# Redesigning a nanobody against a bacterial SnoaL-like domain-containing protein

Target: MKTPLEVTQTIYQLFSEGNLAGFIDLCHEDIHWVVNGPADLKKCQSYRGKQGVQQFLDILGETWTFSSFNPKEFIVQGDTVVALGEESGKDISRDQPFYNRWAHIFTIENGRLVQFREFLCCWFGEEKAPDMNWSTMH

Starting nanobody (numbered sequentially, like the target): QVQLVESGGGLVQAGDSLRLSCAASGRISFPWRMGWFRQAPGKERERVASINVLFGKADYADSVKGRFTISRDNAKRTLYLQMNTLKPEDTAVYYCAAISSDGGPYWGQGTQVTVSS

The predicted pose of the binder on its target:
């Protein structure tokens, strides 16, 4: 049986390859999928079940394209995996570039994703993300 | 009901260019790939080009590499096939397809491309 981390890494691989049938097959039938972020982003809502995940993927594909998508750090505690990362691309609906930093929280049970929570910080157009330079903190 | 509608076909001479377009009437489920296929008389339908929708990554049959370009206009939500340096062997009915996670491809009705020497 794959570990929670291995399941999470497989999900990212399937997503980046566009193998959405394989991605959805790793979801539990009763999955709860939540995207938290700016209220005016259509994808930022709650989704239930595999059909809900399909709805999320439809919204994502219709509104966004990616230039980069980078899970950077993983924190594992029991059945929970937190992935911290960033992404960039174009918001098709606004015709603007984006840069996002995110946390993805995966809850894995018996090799299947049962809960996904995303927390997004978004910058559009010429907005700039804050500098995270630790040398300015004493 | 979802239908894919192709346009831009026609009769041209060898060496000419054509651009095919594909639009949906209605809404399809999120397709993880879209593509162009073609079928010449007496032959089986073959893949010409496909594109990964989220990342914009294209893949081509060897016979069309360097001559054909697949693209998607995100604002118009339209799939294109730019066909340059056309050859008589490119003569076929060209079909737009969208492949979703829930099964078999959605197909258009096709558009005829005829390349005379």
């Amino acid at each position: 049986m794959k570990t929670p981390l291995e399941v999470t890494q497989t999900i990212y691989q399937l997503f980046s390859e566009g193998n959405l049938a394989g991605f959805i097959d790793l979801c539990h039938e009763d999955i709860h999928w939540v995207v938290n972020g700016p209220a005016d982003l259509k994808k930022c809502q709650s989704y239930r079940g595999k059909q809900g995940v399909q709805q999320f993927l439809d919204i994502l594909g219709e509104t966004w394209t990616f230039s980069s998508f980078n899970p950077k750090e993983f924190i594992v505690q029991g059945d929970t995996v937190v992935a911290l990362g960033e992404e960039s691309g174009k918001d098709i609906s606004r015709d603007q570039p984006f840069y996002n930093r995110w946390a993805h929280i995966f809850t894995i049970e018996n090799g299947r994703l049962v809960q996904f929570r995303e927390f997004l910080c978004c910058w559009f157009g010429e907005e700039k993300a804050p500098d995270m330079n630790w040398s300015t903190m004493h | 009901q979802v239908q894919l509608v192709e346009s831009g076909g026609g009769l041209v001479q060898a060496g000419d260019s054509l651009r095919l377009s594909c639009a949906a009437s209605g809404r399809i489920s999120f397709p993880w790939r879209m593509g162009w296929f073609r079928q010449a008389p007496g032959k089986e339908r073959e893949r010409v080009a496909s594109i990964n929708v989220l990342f914009g990554k294209a893949d081509y049959a060897d016979s069309v590499k360097g001559r054909f370009t697949i693209s998607r206009d995100n604002a118009k939500r339209t799939l294109y096939l730019q066909m340059n340096t056309l050859k008589p062997e490119d003569t076929a009915v060209y079909y737009c397809a969208a492949i979703s996670s829930d099964g078999g491809p959605y197909w258009g009705q096709g558009t005829q491309v005829t390349v005379s020497s």

Every structure and binding outcome described here was computed, not measured.

## p.Phe30Tyr/p.Asn52Leu/p.Leu54Ile

In the binder's CDR1, Phe30 lay against the target's helical Asp58 and Gly61. In CDR2, Asn52 skimmed target residues 16–18, while Leu54 touched target Phe15, Leu60 and Phe66.

This design ranked higher than the start and became the baseline. Tyr30 reached target Glu62 and hydrogen-bonded to the Gly61 backbone, Leu52 rested on Glu17 and Gly18, and Ile54 traded Phe15 for Gly61, keeping a backbone hydrogen bond with Phe66. Closer packing may have outweighed binder Phe55 losing target Phe69.

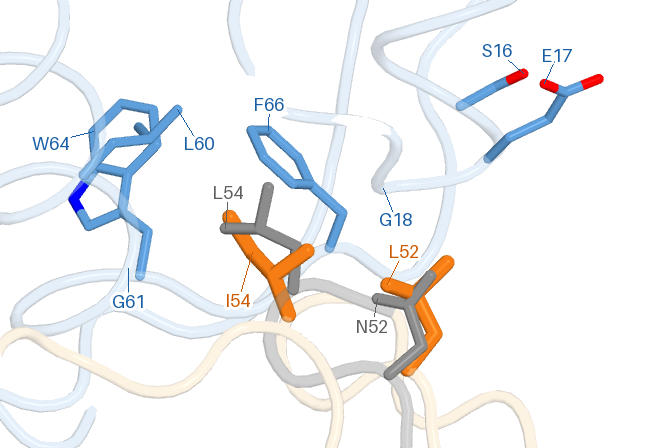
Binder p.Asn52Leu/p.Leu54Ile near target Glu17, Gly18 and Phe66, with old side chains gray, new ones orange and target residues blue. Each close-up shows one of several predicted models, with close polar atoms joined by dashes; the description keeps to bonds found in a majority of the models.

## p.Leu52His/p.Ile54Arg

Binder Leu52 covered target Glu17 and Gly18, and Ile54 lay against Leu60, Gly61 and Phe66.

The design came out far behind in the prediction, with no reliable placement on the target. Arginine's charge probably suited that nonpolar patch poorly, though histidine may also have contributed.

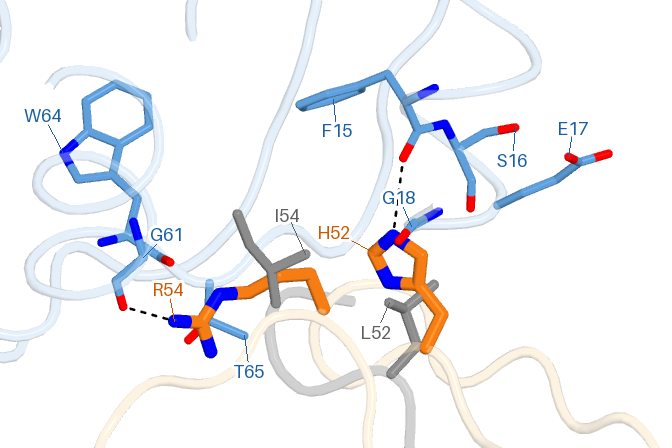
Binder p.Leu52His/p.Ile54Arg beside target Glu17, Gly18 and Gly61.

## p.Tyr30Ala/p.Leu52Gly/p.Phe55Met

Binder Tyr30 spanned target Asp58, Gly61 and Glu62, Leu52 met Glu17 and Gly18, and CDR2's Phe55 touched Phe15, Ser16 and Phe66.

Ranking far lower, this design had no dependable binding arrangement. Losing two rings and a leucine side chain plausibly removed too much packing surface.

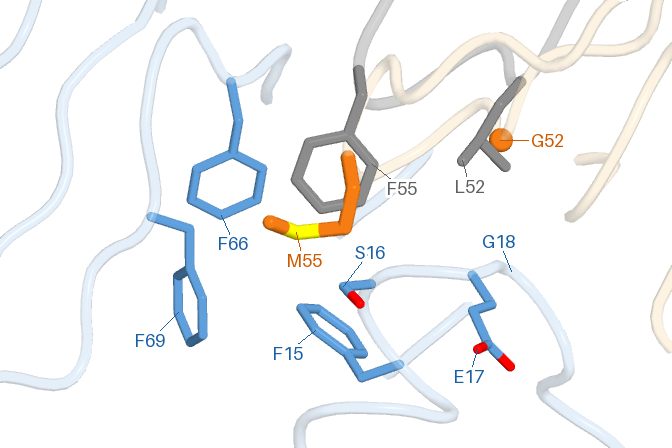
Binder p.Leu52Gly/p.Phe55Met near target Phe15, Gly18 and Phe66.

## p.Leu52Tyr/p.Ser101Asp

Binder Leu52 sat against target Glu17 and Gly18, while Ser101 in CDR3 hydrogen-bonded to Gln54 and Asp58.

The prediction put this pair far behind and left its position uncertain. Aspartate could have been repelled by target Asp58, and tyrosine may have crowded the Gly18 loop.

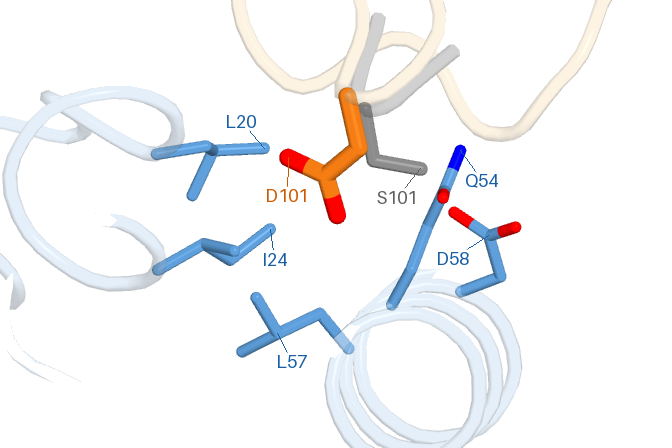
Binder p.Ser101Asp, overlaid on the baseline pose, near target Gln54 and Asp58.

## p.Leu52Glu/p.Asp102Glu

Binder Leu52 bordered target Glu17, whereas CDR3's Asp102 only brushed Gln54.

The design ranked far lower and could not be docked with confidence. Placing a negative charge beside target Glu17 seemed a likelier cause than lengthening a peripheral acid.

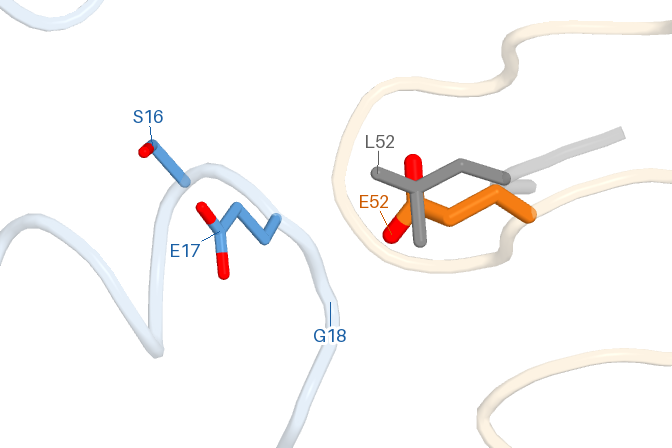
Binder p.Leu52Glu beside target Ser16, Glu17 and Gly18.

## p.Tyr30Phe/p.Leu52Gly/p.Phe55Tyr

Binder Tyr30 hydrogen-bonded to the target's Gly61 backbone, Leu52 covered Gly18, and Phe55 lay against Phe15 and Phe66.

This combination fell far behind, without a trustworthy modelled complex. Phe30 had been compatible with docking at the start, so suspicion fell more on stripping side chain 52 or adding a hydroxyl near the target's rings.

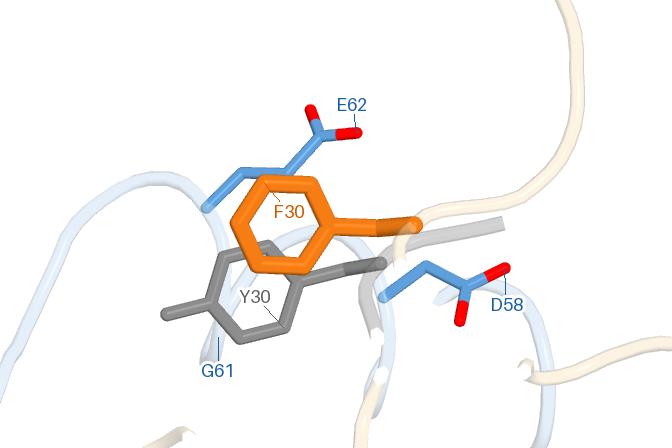
Binder p.Tyr30Phe, overlaid on the baseline pose, near target Asp58, Gly61 and Glu62.

## p.Ile99Glu/p.Ser101Thr

In the binder's CDR3, Ile99 had no persistent target contact, while Ser101 hydrogen-bonded to target Gln54 and Asp58.

The design came out ahead in the prediction and became the baseline. Thr101 kept both bonds and also touched target Leu20 and Leu57. Its extra methyl group probably suited this meeting of polar and nonpolar surfaces. Glu99 made no steady contact, leaving its contribution unknown.

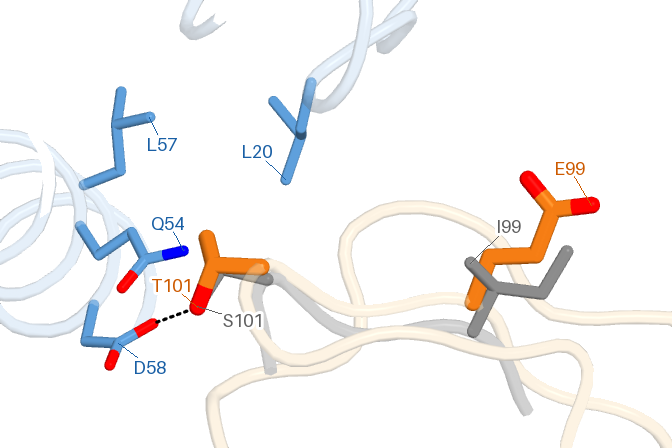
Binder p.Ile99Glu/p.Ser101Thr with target Leu20, Gln54, Leu57 and Asp58.

## p.Ile28Thr/p.Arg33Ile/p.Lys57Arg

Binder Ile28 in CDR1 and Lys57 in CDR2 had no steady partners. Arg33 in CDR1 hydrogen-bonded to the target's Glu17 backbone.

These replacements ranked higher and were carried forward. Thr28 grazed target Asp58, Ile33 joined binder Leu52 against Gly18, and Arg57 hydrogen-bonded to the Ser16 backbone. Glycine leaves its backbone exposed, so nonpolar cover with a hydrogen bond nearby may have fitted well.

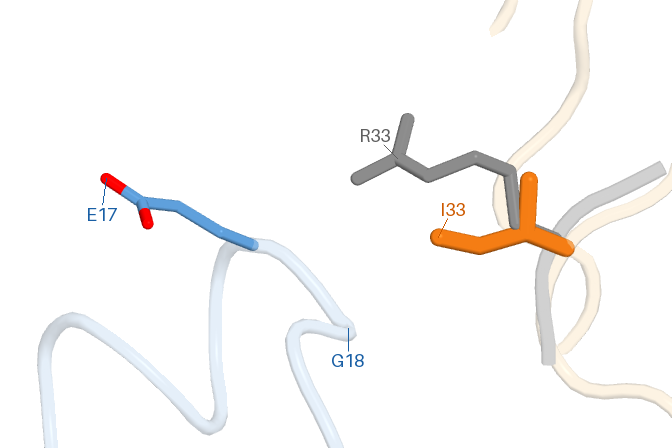
Binder p.Arg33Ile beside target Glu17 and Gly18.

## p.Thr28Ile/p.Tyr30Leu

Binder Thr28 skimmed target Asp58, while Tyr30 bonded to Asp58 through a backbone hydrogen bond and lay along Gly61 and Glu62.

The design ranked far lower. Neither new residue held a contact, binder Trp32 lost target Leu60 and its bond to the Leu57 backbone, and Ile33 left Gly18. Because earlier baselines had tolerated Ile28, losing the ring at 30 probably unsettled CDR1.

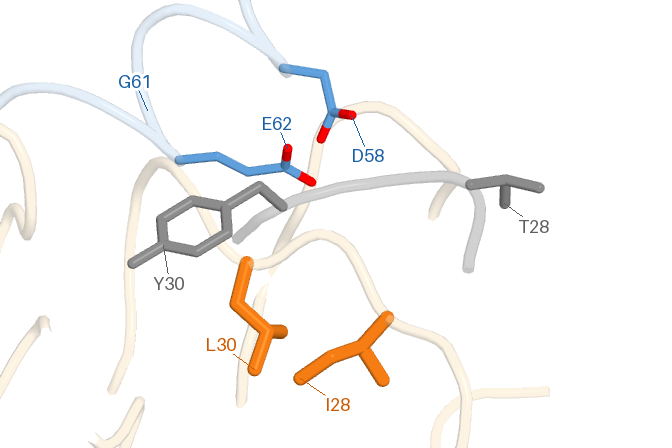
Binder p.Thr28Ile/p.Tyr30Leu near target Asp58, Gly61 and Glu62.

## p.Tyr30Asn/p.Ile54Lys

Binder Tyr30 rested along the target helix at Gly61, and Ile54 touched Leu60 and Phe66.

The pair came out far behind, and its placement was unresolved. Asparagine lacked a broad face to lay on the helix, and lysine brought charge to a nonpolar patch; either could have been responsible.

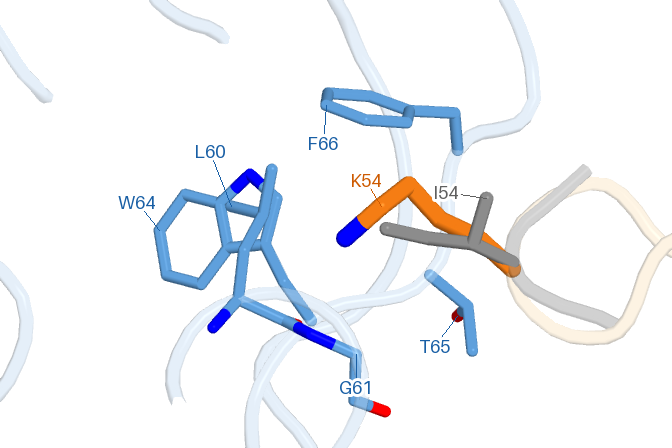
Binder p.Ile54Lys, overlaid on the baseline pose, near target Leu60 and Phe66.

## p.Ile33Ser/p.Leu52His

Binder Ile33 and Leu52 both covered target Gly18, with Leu52 also meeting Glu17.

A far lower ranking followed, with no convincing docked arrangement. Making both residues more polar may have removed the loop's nonpolar cover.

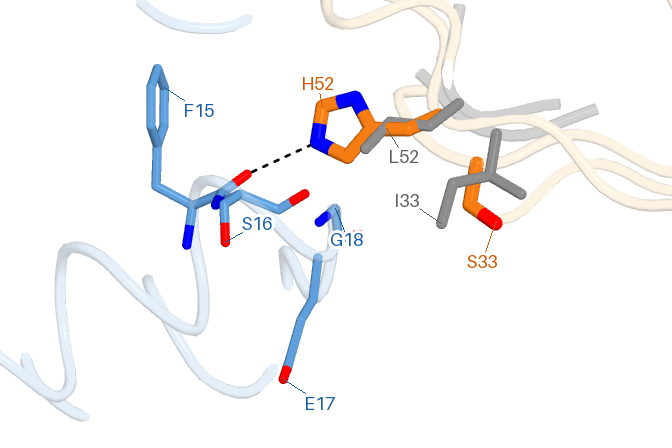
Binder p.Ile33Ser/p.Leu52His near target Glu17 and Gly18.

## p.Ile54Phe/p.Ser100Asp/p.Thr101Ala

Binder Ile54 touched target Leu60 and Phe66, CDR3's Ser100 brushed Leu20, and Thr101 hydrogen-bonded to Gln54 and Asp58.

This design ranked far lower and found no reliable position. Alanine removed a hydrogen-bonding hydroxyl, aspartate put charge near a leucine, and phenylalanine may have been too bulky; their effects could not be separated.

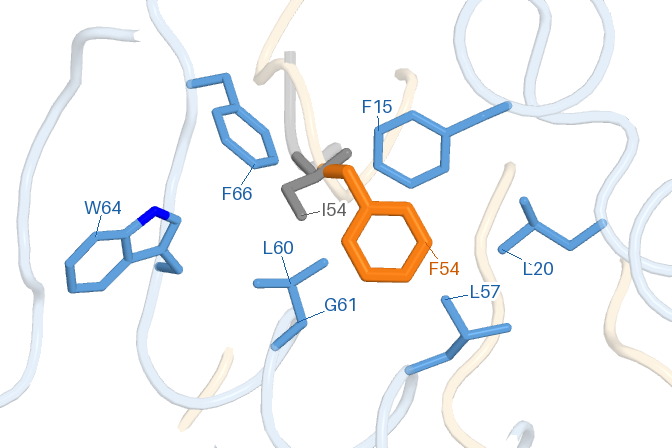
Binder p.Ile54Phe among target Phe15, Leu60 and Phe66.

## p.Tyr30Arg/p.Trp32Phe/p.Thr101Phe

Binder Tyr30 lay beside target Asp58 and Glu62. CDR1's Trp32 contacted Phe15, Leu20, Leu57, Leu60 and Gly61, and Thr101 bonded to Gln54 and Asp58.

The prediction placed the design far behind, with its docking in doubt. Any attraction between arginine and the target's acids apparently failed to offset the lost rings and hydrogen-bonding groups.

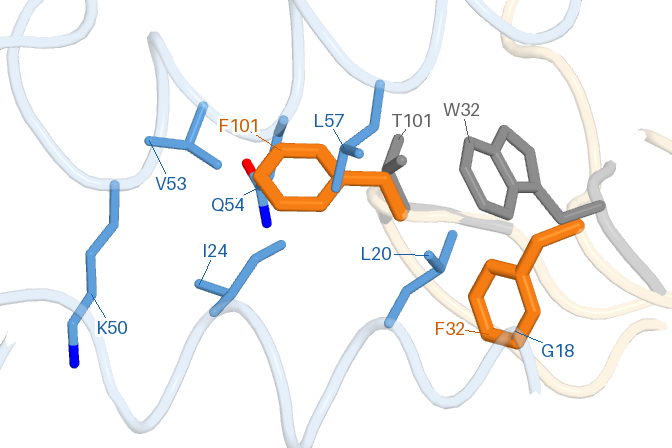
Binder p.Trp32Phe/p.Thr101Phe, overlaid on the baseline pose, near target Leu20, Gln54 and Leu57.

## p.Ser29Asp/p.Thr101Phe

Binder Ser29 in CDR1 lightly touched target Asp58, to which Thr101 hydrogen-bonded.

The design ranked far lower, with no credible complex. Asp29 may have repelled target Asp58, while Phe101 replaced a compact hydrogen-bond donor with a large ring.

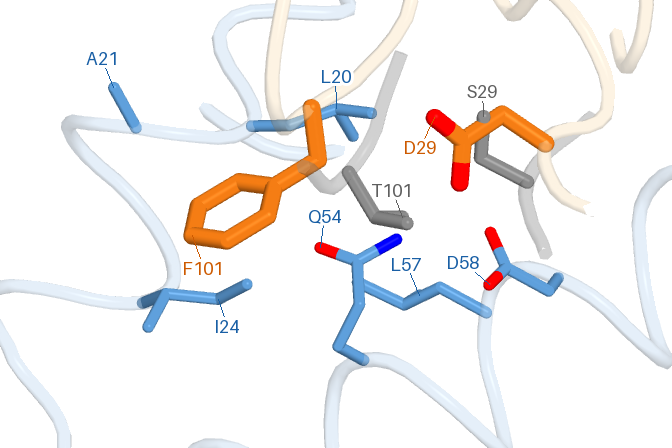
Binder p.Ser29Asp/p.Thr101Phe near target Leu20, Gln54 and Asp58.

## p.Ile54Leu/p.Gly103Leu

Binder Ile54 lay against target Leu60 and Phe66, and Gly103 in CDR3 had no lasting contact.

This design came out behind. Leu54 added target Phe15, but Leu103 found no steady partner. Binder Trp32 lost Leu60 and its bond to Leu57, and Ile33 lost Gly18, suggesting that CDR1 had shifted.

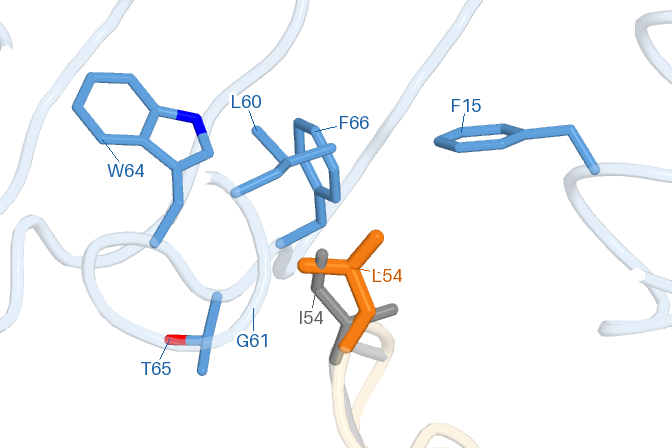
Binder p.Ile54Leu near target Phe15, Leu60 and Phe66.

## p.Ile54Leu/p.Thr101Ser

Binder Ile54 touched target Leu60 and Phe66, while Thr101 met Leu20 and Leu57 alongside its hydrogen bonds.

Restoring these starting residues ranked lower. Ser101 kept the bonds but lost both leucines, consistent with a useful role for threonine's methyl group. Leu54 again reached target Phe15 and binder Ser29 bonded to Asp58, but Trp32 lost Leu60 and its Leu57 bond, and Leu52 left Gly18.

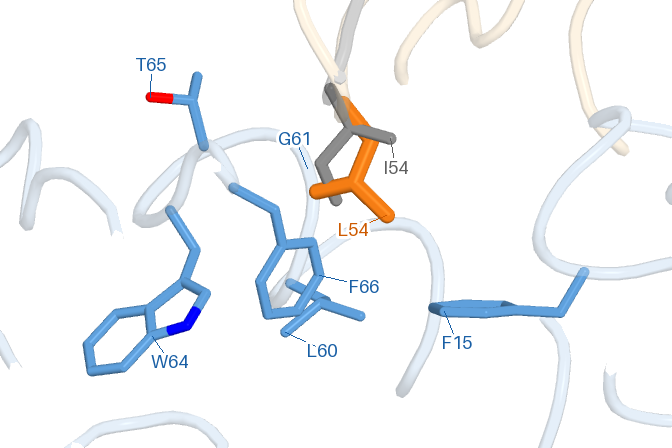
Binder p.Ile54Leu beside target Phe15, Gly61 and Phe66.

## p.Gly103Leu/p.Gly104Ser

Neither of these glycines in the binder's CDR3 contacted the target steadily.

The design came out ahead and became the baseline. Leu103 now touched target Leu20, perhaps because Ser104, itself without a steady contact, restricted the loop. Binder Ile54 gained Gly61, and framework Arg77 formed a salt bridge with Glu62.

Binder Thr101 lost its packing against target Gln54, and Trp32 lost Leu60 and its Leu57 bond. Those Trp32 losses therefore could not alone explain the earlier setbacks.

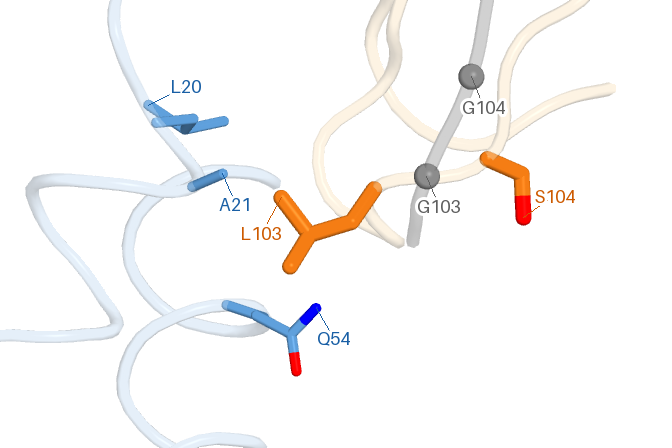
Binder p.Gly103Leu/p.Gly104Ser near target Leu20, Ala21 and Gln54.

## p.Arg27Tyr/p.Trp32Thr/p.Phe55Gln

Binder Arg27 in CDR1 had no steady partner. Trp32 touched target Phe15, Gly18, Leu20 and Leu57, and Phe55 met Phe15, Phe66 and Phe69.

The design ranked far lower and could not be placed reliably. Exchanging two aromatic residues for smaller polar ones probably dismantled the nonpolar center of the interface.

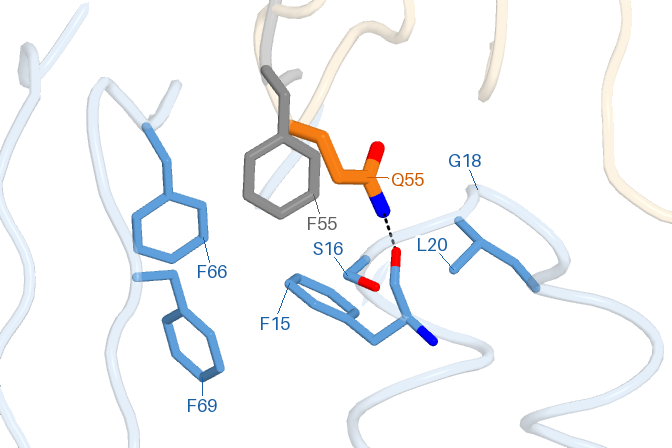
Binder p.Phe55Gln near target Phe15, Phe66 and Phe69.

## What the predictions favor for this target

The best design was the baseline that included p.Gly103Leu/p.Gly104Ser. It ranked far higher than the start, with a moderately confident predicted interface.

Its sequence: QVQLVESGGGLVQAGDSLRLSCAASGRTSYPWIMGWFRQAPGKERERVASILVIFGRADYADSVKGRFTISRDNAKRTLYLQMNTLKPEDTAVYYCAAESTDLSPYWGQGTQVTVSS

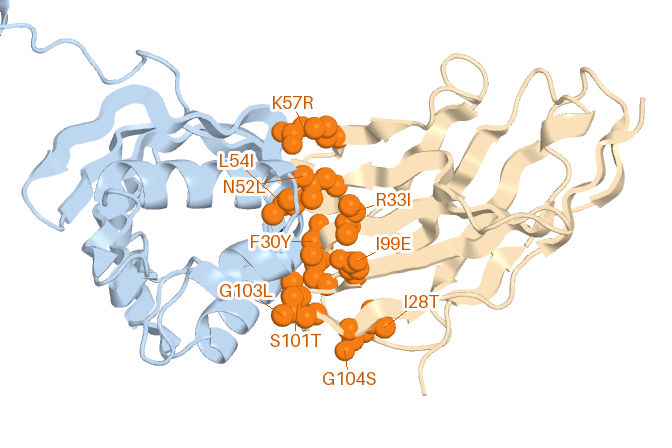
The final complex, with the target pale blue, the binder pale orange and side chains that differ from the start as orange spheres.

Since replacements always came in groups, individual preferences remained inferences. The predictions favored aromatic binder residues at the center: Tyr30 along the target's Asp58–Glu62 helix, Trp32 against Phe15, Leu20 and Leu57, and Phe55 against Phe15, Phe66 and Phe69. Around them, they favored aliphatic side chains, with Leu52 over target Gly18, Ile54 beside Leu60 and Phe66, and Leu103, accompanied by Ser104, on Leu20.

Binder position 101 appeared to need a small hydroxyl-bearing residue for target Asp58, preferably threonine, which also reached the neighboring leucines. Binder Arg57 and Arg77 supplied polar links to the target's Ser16 backbone and Glu62.

The predictions disfavored designs that removed the aromatic rings, put charge or a ring at binder position 54, departed from Leu52, placed phenylalanine at 101, or brought new negative charge close to target Glu17 or Asp58.